# Recognizing ribosomal protein bS6 with a helical minibinder

The target is the small ribosomal subunit protein bS6 from Verrucomicrobiota, and the starting design is a 92-residue minibinder.

Target sequence: MKHYESTFILDIQGKEDGVDAAIADIKSTIEALGGKVSGTQRMDRRKFERQAGKLDHGYYLGVSFQLAPTKLGELKAKFQFDERVYRQYHLAKESKPAPTAA

Starting design: SEENRSTLRSLIAFLREIIREAEEAGEDNEDIISDAESLIRVIFEFVRENGEDEGFLKELDNYEDAEVSYNTDDPYERLEYVREVLERLESQ

Structure prediction before any mutation:
């Protein structure tokens, strides 16, 4: 298991309830792969200064989780085809005596 | 806070990856550069909302004011600009 901190840019077309659905799906997918979500951070809807592809606005979401490194590719692939996810980035955190939940 | 610092570090790492993608894409990189510019604004807003360093906040205002509203449409110059911002963010 490694600790990850990932950033998702969501295209929710102004439907803020879609953020909750996307978070739930991300959590469920991580858990189905044997991982554990330790936290989420919502970074509000942001208007792009320039159009990002065809997207005028993005919702930035941070997710902290544990997952086996061999499963990260499956997580990426799941959301690569999800129209709600404009971009995703997965950062592996360095090992520390972390305050990990039991 | 530690969670905010960890989030900021993650956003900066994300910016680095988008910039690397833009450099690797070559001629068709304008949309990728635009993504980097948008993430820079998200980072600046995040730092302002968590307001821990007034000197750094002033510096960010200067970068935001000088961003693409005064720059050419030349993707090379825009890429140089986002790289300069990344280097500054990483030096903090």
């Amino acid at each position: 298991m490694k600790h990850y901190e990932s950033t998702f840019i969501l295209d929710i077309q102004g439907k803020e309830d879609g953020v909750d659905a996307a978070i739930a799906d991300i959590k469920s997918t991580i858990e189905a792969l044997g991982g554990k979500v330790s936290g989420t951070q919502r970074m509000d809807r942001r208007k792009f200064e320039r159009q990002a592809g065809k997207l005028d606005h993005g919702y930035y979401l941070g997710v902290s989780f544990q997952l086996a490194p061999t499963k990260l590719g499956e997580l990426k692939a799941k959301f690569q085809f999800d129209e709600r996810v404009y971009r995703q980035y997965h950062l592996a955190k360095e090992s520390k005596p972390a305050p990990t939940a039991a | 806070s530690e969670e905010n610092r960890s989030t900021l570090r993650s956003l900066i790492a994300f910016l680095r990856e988008i910039i690397r993608e833009a450099e690797e894409a070559g001629e068709d990189n304008e949309d990728i550069i635009s993504d980097a510019e948008s993430l820079i604004r998200v980072i600046f807003e995040f730092v302002r909302e968590n307001g821990e360093d007034e000197g750094f906040l002033k510096e960010l205002d200067n970068y935001e004011d000088a961003e693409v509203s005064y720059n050419t449409d030349d993707p090379y110059e825009r890429l140089e600009y986002v790289r300069e911002v990344l280097e500054r963010l990483e030096s903090q």

The binder lays two helices against the target's strands and an adjoining loop. Helix 1 runs past target Glu5, Gln41 and Tyr89, while helix 2 stretches from target Tyr86 and Arg87 toward Arg46 and the loop bearing Phe48, Glu49 and Arg50.

Structures and outcomes alike are computed, not measured, with every effect inferred by comparing predicted interfaces. Each mutant is made from, and compared with, the best design so far, called the parent.

## Helix 1 and the strand surface

F14Y is predicted to destabilize the complex severely. Binder Phe14 rests against target Thr7, Ile9, Arg87 and Tyr89, whereas the tyrosine mutant cannot be placed reliably. The added hydroxyl may lack room or a polar partner there.

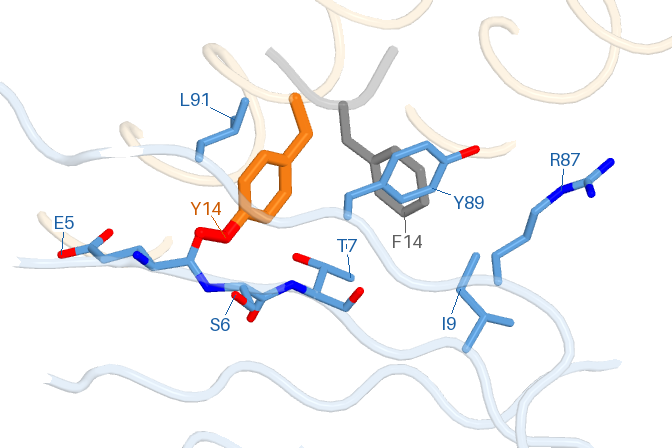
F14Y near target Thr7, Ile9, Arg87 and Tyr89, with the old side chain gray, the new one orange and target residues blue. Each close-up shows one of several predicted models, with close polar atoms joined by dashes; the text follows the consensus of the predictions, so the two can differ.

With S6R, predicted affinity rises, and the mutant becomes the parent. Binder Ser6 hydrogen-bonds to target Glu5; arginine makes this a salt bridge, plausibly a better match for the acid. Binder Ser10 loses its own bond to that glutamate, while binder Asp73 pairs with target Arg50.

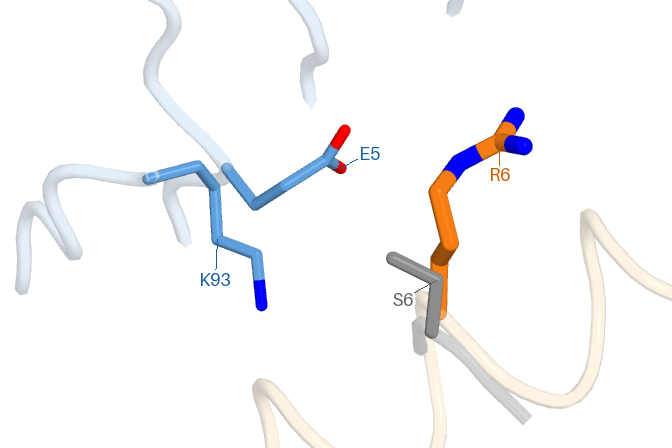
S6R with target Glu5 and Lys93.

F14H+F46R is predicted to be highly damaging. Binder Phe14 loses its hydrophobic ring, and Phe46, which lies against target Gln41 and Met43 from helix 2, becomes charged. No dependable binding arrangement emerges, so neither swap can be singled out.

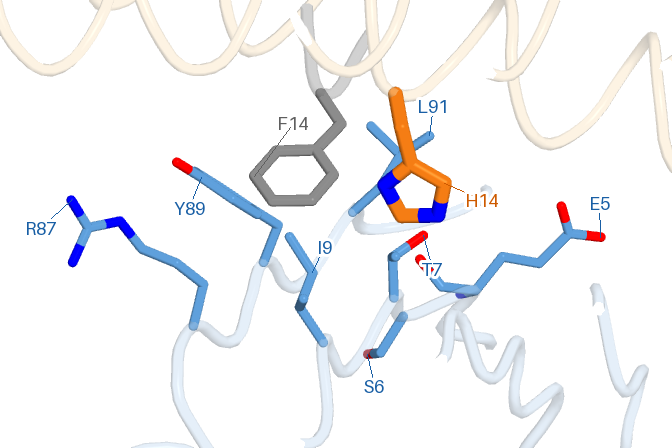
F14H among target Thr7, Ile9, Arg87 and Tyr89.

## Helix 2's charges and the Glu5 patch

The modelled interaction gets weaker with R41E. Binder Arg41 lies along target Glu49 and forms a salt bridge with it, but glutamate only grazes target Lys47 and Phe48. Binder Glu37 and Ser38 also lose links to the loop, suggesting that a like charge unsettles the neighbourhood.

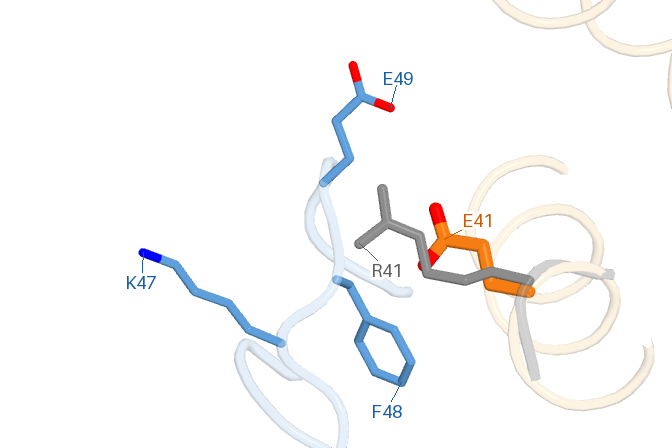
R41E beside target Lys47, Phe48 and Glu49.

S10V is predicted to stabilize the complex and is carried forward. In the parent, binder Ser10 merely brushes target Glu5, Thr7 and Leu91. Valine settles against Glu5, probably filling the space better, although binder Thr7 and Phe46 lose touch with target Met43.

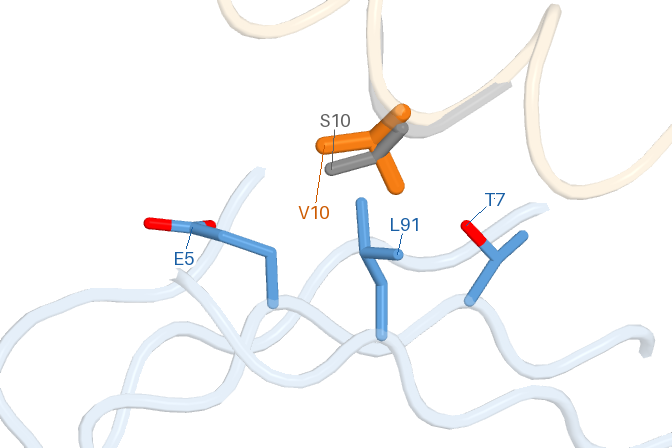
S10V with target Glu5, Thr7 and Leu91.

On this new parent, R41E makes predicted affinity fall steeply. Binder Arg41 here both pairs with target Glu49 and hydrogen-bonds to the backbone of target Lys47. Glutamate holds neither partner, and the salt bridge from binder Glu37 to target Arg50 breaks too.

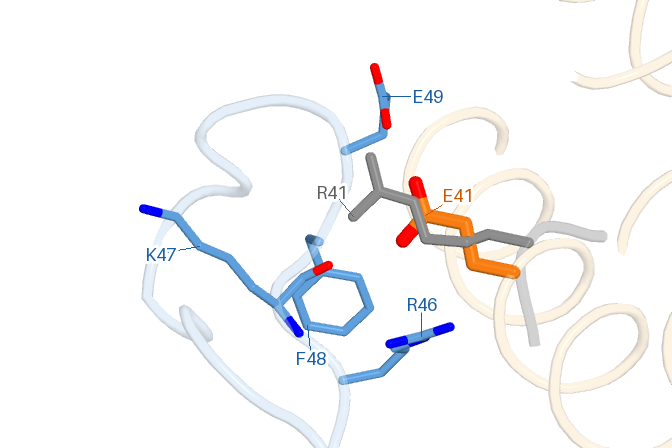
R41E near target Arg46, Lys47, Phe48 and Glu49.

The E49K mutant is predicted to bind more weakly. The binder's own Glu49, on helix 2, forms a salt bridge with target Arg46. Lysine finds no lasting partner, as expected when a positive charge faces an arginine.

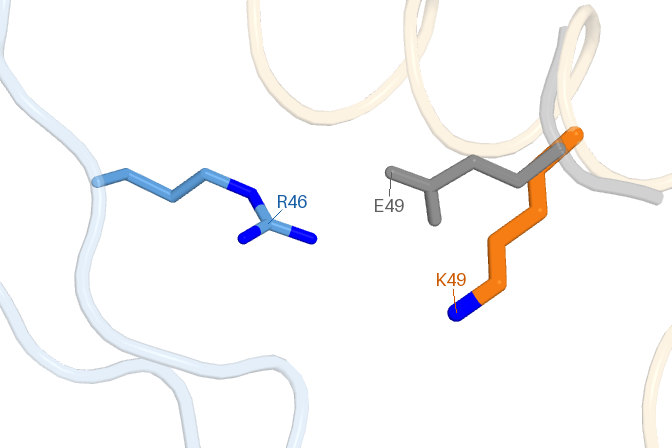
Binder swap E49K opposite target Arg46.

V10R lowers predicted affinity. Like valine, the binder's arginine leans on target Glu5, and it adds hydrogen bonds to target Thr7 and Gln41. However, binder Ala13 parts from target Tyr89. The long side chain may gain its polar bonds at the expense of the helix's close fit.

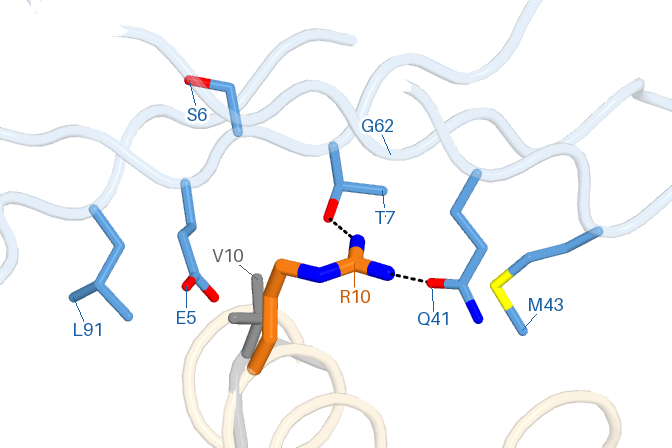
V10R among target Glu5, Thr7, Gln41 and Leu91.

## Around target Gln41 and Met43

V42F+S69P is predicted to be advantageous, and both swaps enter the parent. Binder Val42 touches target Arg46 and Tyr60; phenylalanine keeps these and reaches Met43, which binder Leu11 relinquishes. Binder Val10 also meets target Leu91. Position 69, in a binder loop, has no persistent target contact as serine or proline. Broader coverage by the ring is a plausible explanation, but proline could help by stiffening the loop, and neither swap is tested alone.

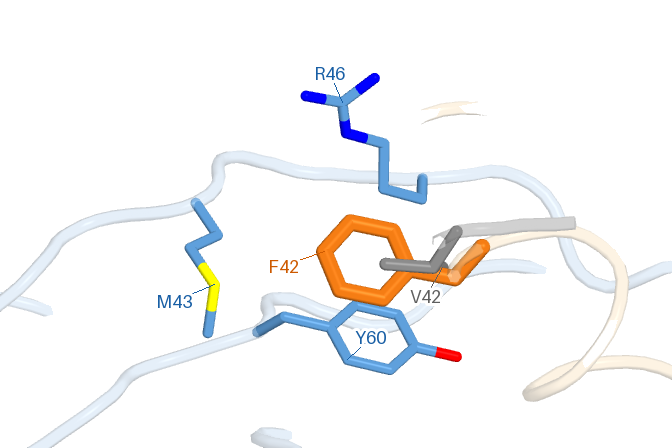
V42F with target Met43, Arg46 and Tyr60.

T7A weakens the modelled interaction. Binder Thr7 hydrogen-bonds to target Gln41, while alanine, lacking a hydroxyl, only skims Gln41 and Met43. Binder Glu3 and Asn4 pick up contacts with the glutamine, apparently without making up the loss.

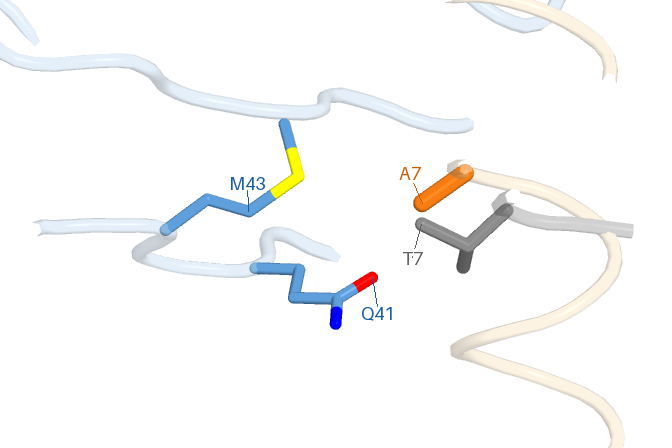
T7A beside target Gln41 and Met43.

## Salt bridges along helix 2

R41E, introduced into the parent carrying Phe42, is predicted to destabilize the complex greatly. The salt bridge to target Glu49 disappears and the binder shifts, separating its Glu37 from target Glu49 and Arg50, and its Ser38 from target Phe48. A bridge gained between binder Arg6 and target Glu5 does not appear to compensate.

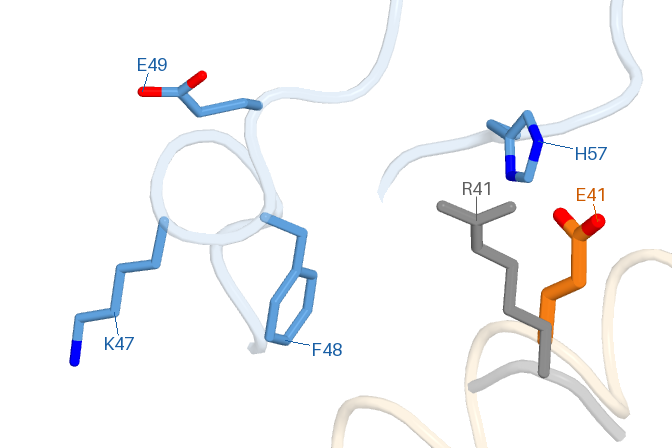
R41E near target Lys47, Phe48, Glu49 and His57.

Predicted affinity falls with I32D. Binder Ile32 has only glancing contact with target Arg87, and aspartate forms a salt bridge with it, so the contacts do not explain the result. One possibility is that isoleucine supports the binder's own fold.

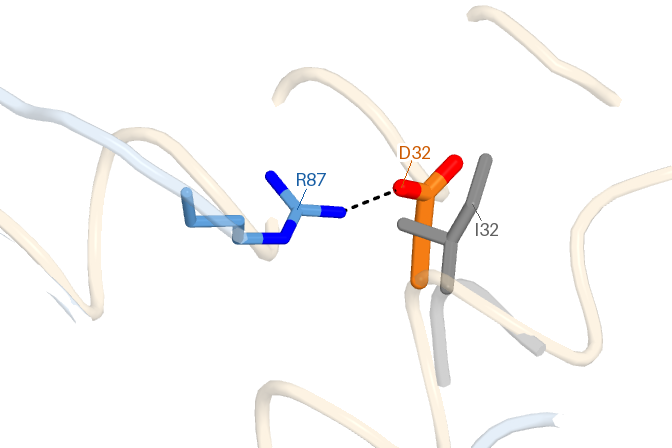
I32D next to target Arg87.

R41K is predicted to bind more weakly. The binder's lysine still lies against target Glu49 and hydrogen-bonds to the backbone of target Lys47, but arginine's salt bridge is gone. Positive charge alone seems insufficient; the reach and shape of the guanidinium group probably matter.

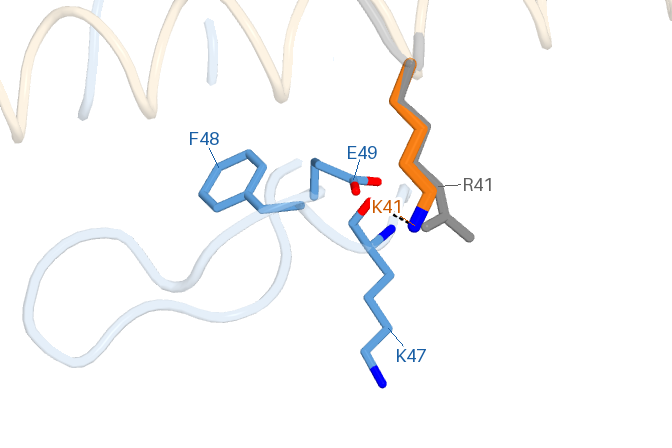
R41K with target Lys47, Phe48 and Glu49.

## Helix 1 between target Tyr89 and Gln41

The modelled interaction becomes far weaker with F14S+I18D. Of the surface covered by binder Phe14, serine retains only target Tyr89, and aspartate gives up the contact of binder Ile18 with target Arg87. The binder shifts, and its Ala13 and Glu17 leave that tyrosine. Lost hydrophobic bulk is a likely cause, though each swap's share is unknown.

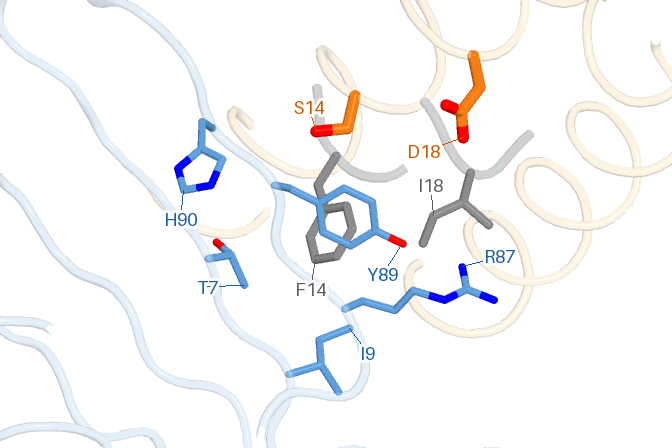
F14S+I18D near target Thr7, Ile9, Arg87 and Tyr89.

T7Q is predicted to be damaging. The binder's glutamine rests on target Met43 and no longer hydrogen-bonds to target Gln41. Together with the alanine mutant, this suggests that the position needs a polar group at threonine's short reach.

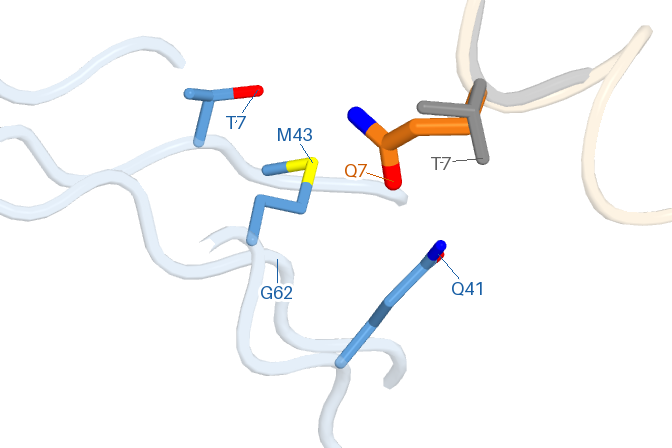
T7Q with target Gln41 and Met43.

For T7V+F14Y, predicted affinity drops sharply. Binder Val7 touches target Gln41 but cannot hydrogen-bond through its side chain. Binder Tyr14 keeps target Thr7 and Tyr89 while losing Ile9 and Arg87, and binder Ala13 and Glu17 come away from Tyr89. Since F14Y alone is severely damaging in the starting design's model, it could account for much of this.

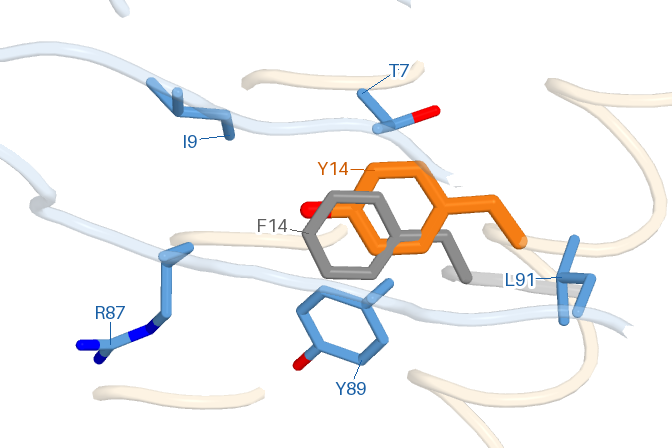
F14Y with target Thr7, Ile9, Arg87 and Tyr89.

## The Arg50 loop and the flanks of the site

S34A is predicted to destabilize the complex. Serine and alanine at this helix 2 position both lie against target Arg50, and binder Phe46 even gains contact with target Met43. These contacts offer no clear reason for the decline.

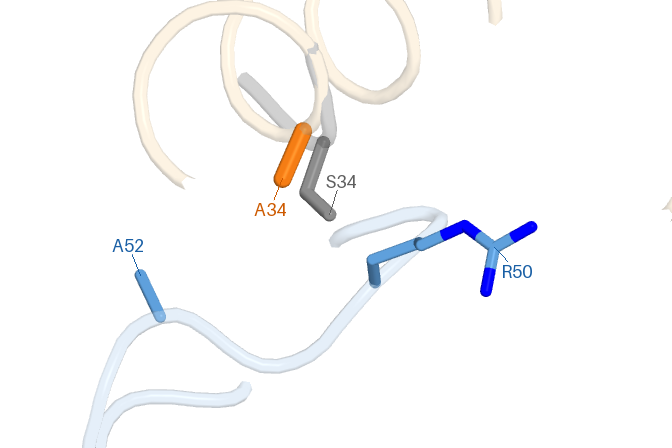
S34A near target Arg50 and Ala52.

The modelled interaction gets weaker with T7A+R41E. The binder loses both its Thr7 hydrogen bond to target Gln41 and its Arg41 bridge to target Glu49, and its Glu37 and Ser38 lose loop contacts. The decline is smaller than for R41E alone on this parent, so the effects do not simply add. The binder shifts, and new contacts, including its Leu39 with target Tyr60, may cushion the loss.

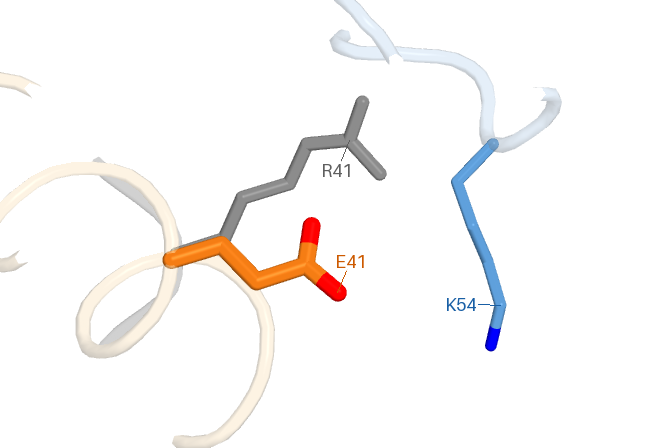
R41E and target Lys54, with the old binder superimposed on the new pose.

A13Y+E49D is predicted to bind much more weakly. Binder Ala13 fits against target Tyr89 and Leu91, whereas tyrosine touches only Leu91, and neighbouring binder Phe14 loses target Ile9 and Arg87. Binder Asp49 preserves the salt bridge to target Arg46. This points to crowding at position 13, although the swaps are not separated.

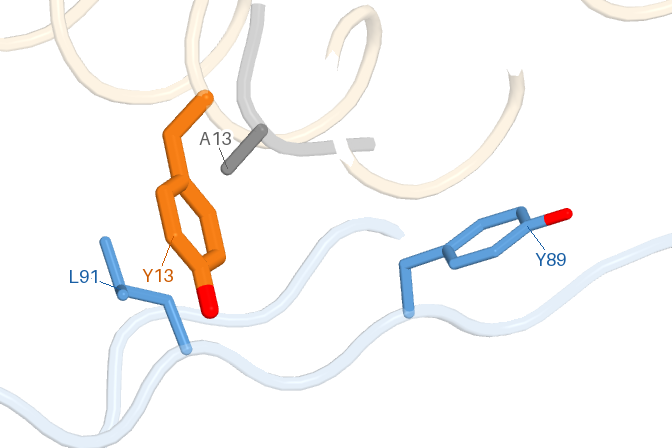
A13Y beside target Tyr89 and Leu91.

## The resulting complex

The best design carries S6R+S10V+V42F+S69P. It is predicted to bind far more tightly than the starting design, and its interface is modelled with confidence.

Final design: SEENRRTLRVLIAFLREIIREAEEAGEDNEDIISDAESLIRFIFEFVRENGEDEGFLKELDNYEDAEVPYNTDDPYERLEYVREVLERLESQ

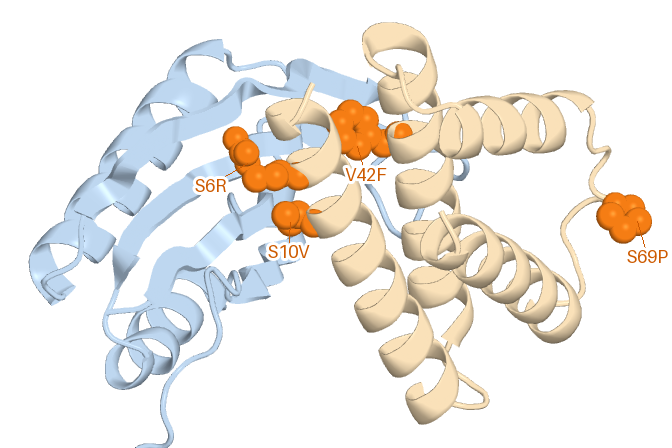
The whole final complex, with the target pale blue, the binder pale orange and side chains that differ from the start as orange spheres.

## What this target wants from a binder

On helix 1, the predictions favor phenylalanine at position 14, covering target Thr7, Ile9, Arg87 and Tyr89. Around it they favor compact Val10 against target Glu5 and Leu91, probably a small residue at 13, and Thr7 for its hydrogen bond to target Gln41. Arginine is preferred to serine at 6, though its bridge to target Glu5 does not persist in the final model.

On helix 2, they favor arginine at 41 for target Glu49 and an acid at 49 for target Arg46. Binder Phe42 spans target Met43, Arg46 and Tyr60, with its predicted benefit seen only alongside Pro69. Binder Ile32 and Ser34 are worth retaining, for less evident reasons. The final model also pairs binder Glu21 and Asp35 with target Arg87, Glu37 with target Arg50, and Glu45 with target Arg46, though no swap tests these positions.

The predictions argue against reversing charge at binder positions 41 or 49, making 14 more polar, or lengthening 7 or 10 to glutamine or arginine respectively. An added salt bridge or hydrogen bond does not by itself ensure higher predicted affinity, and the fit of neighbouring residues deserves equal attention.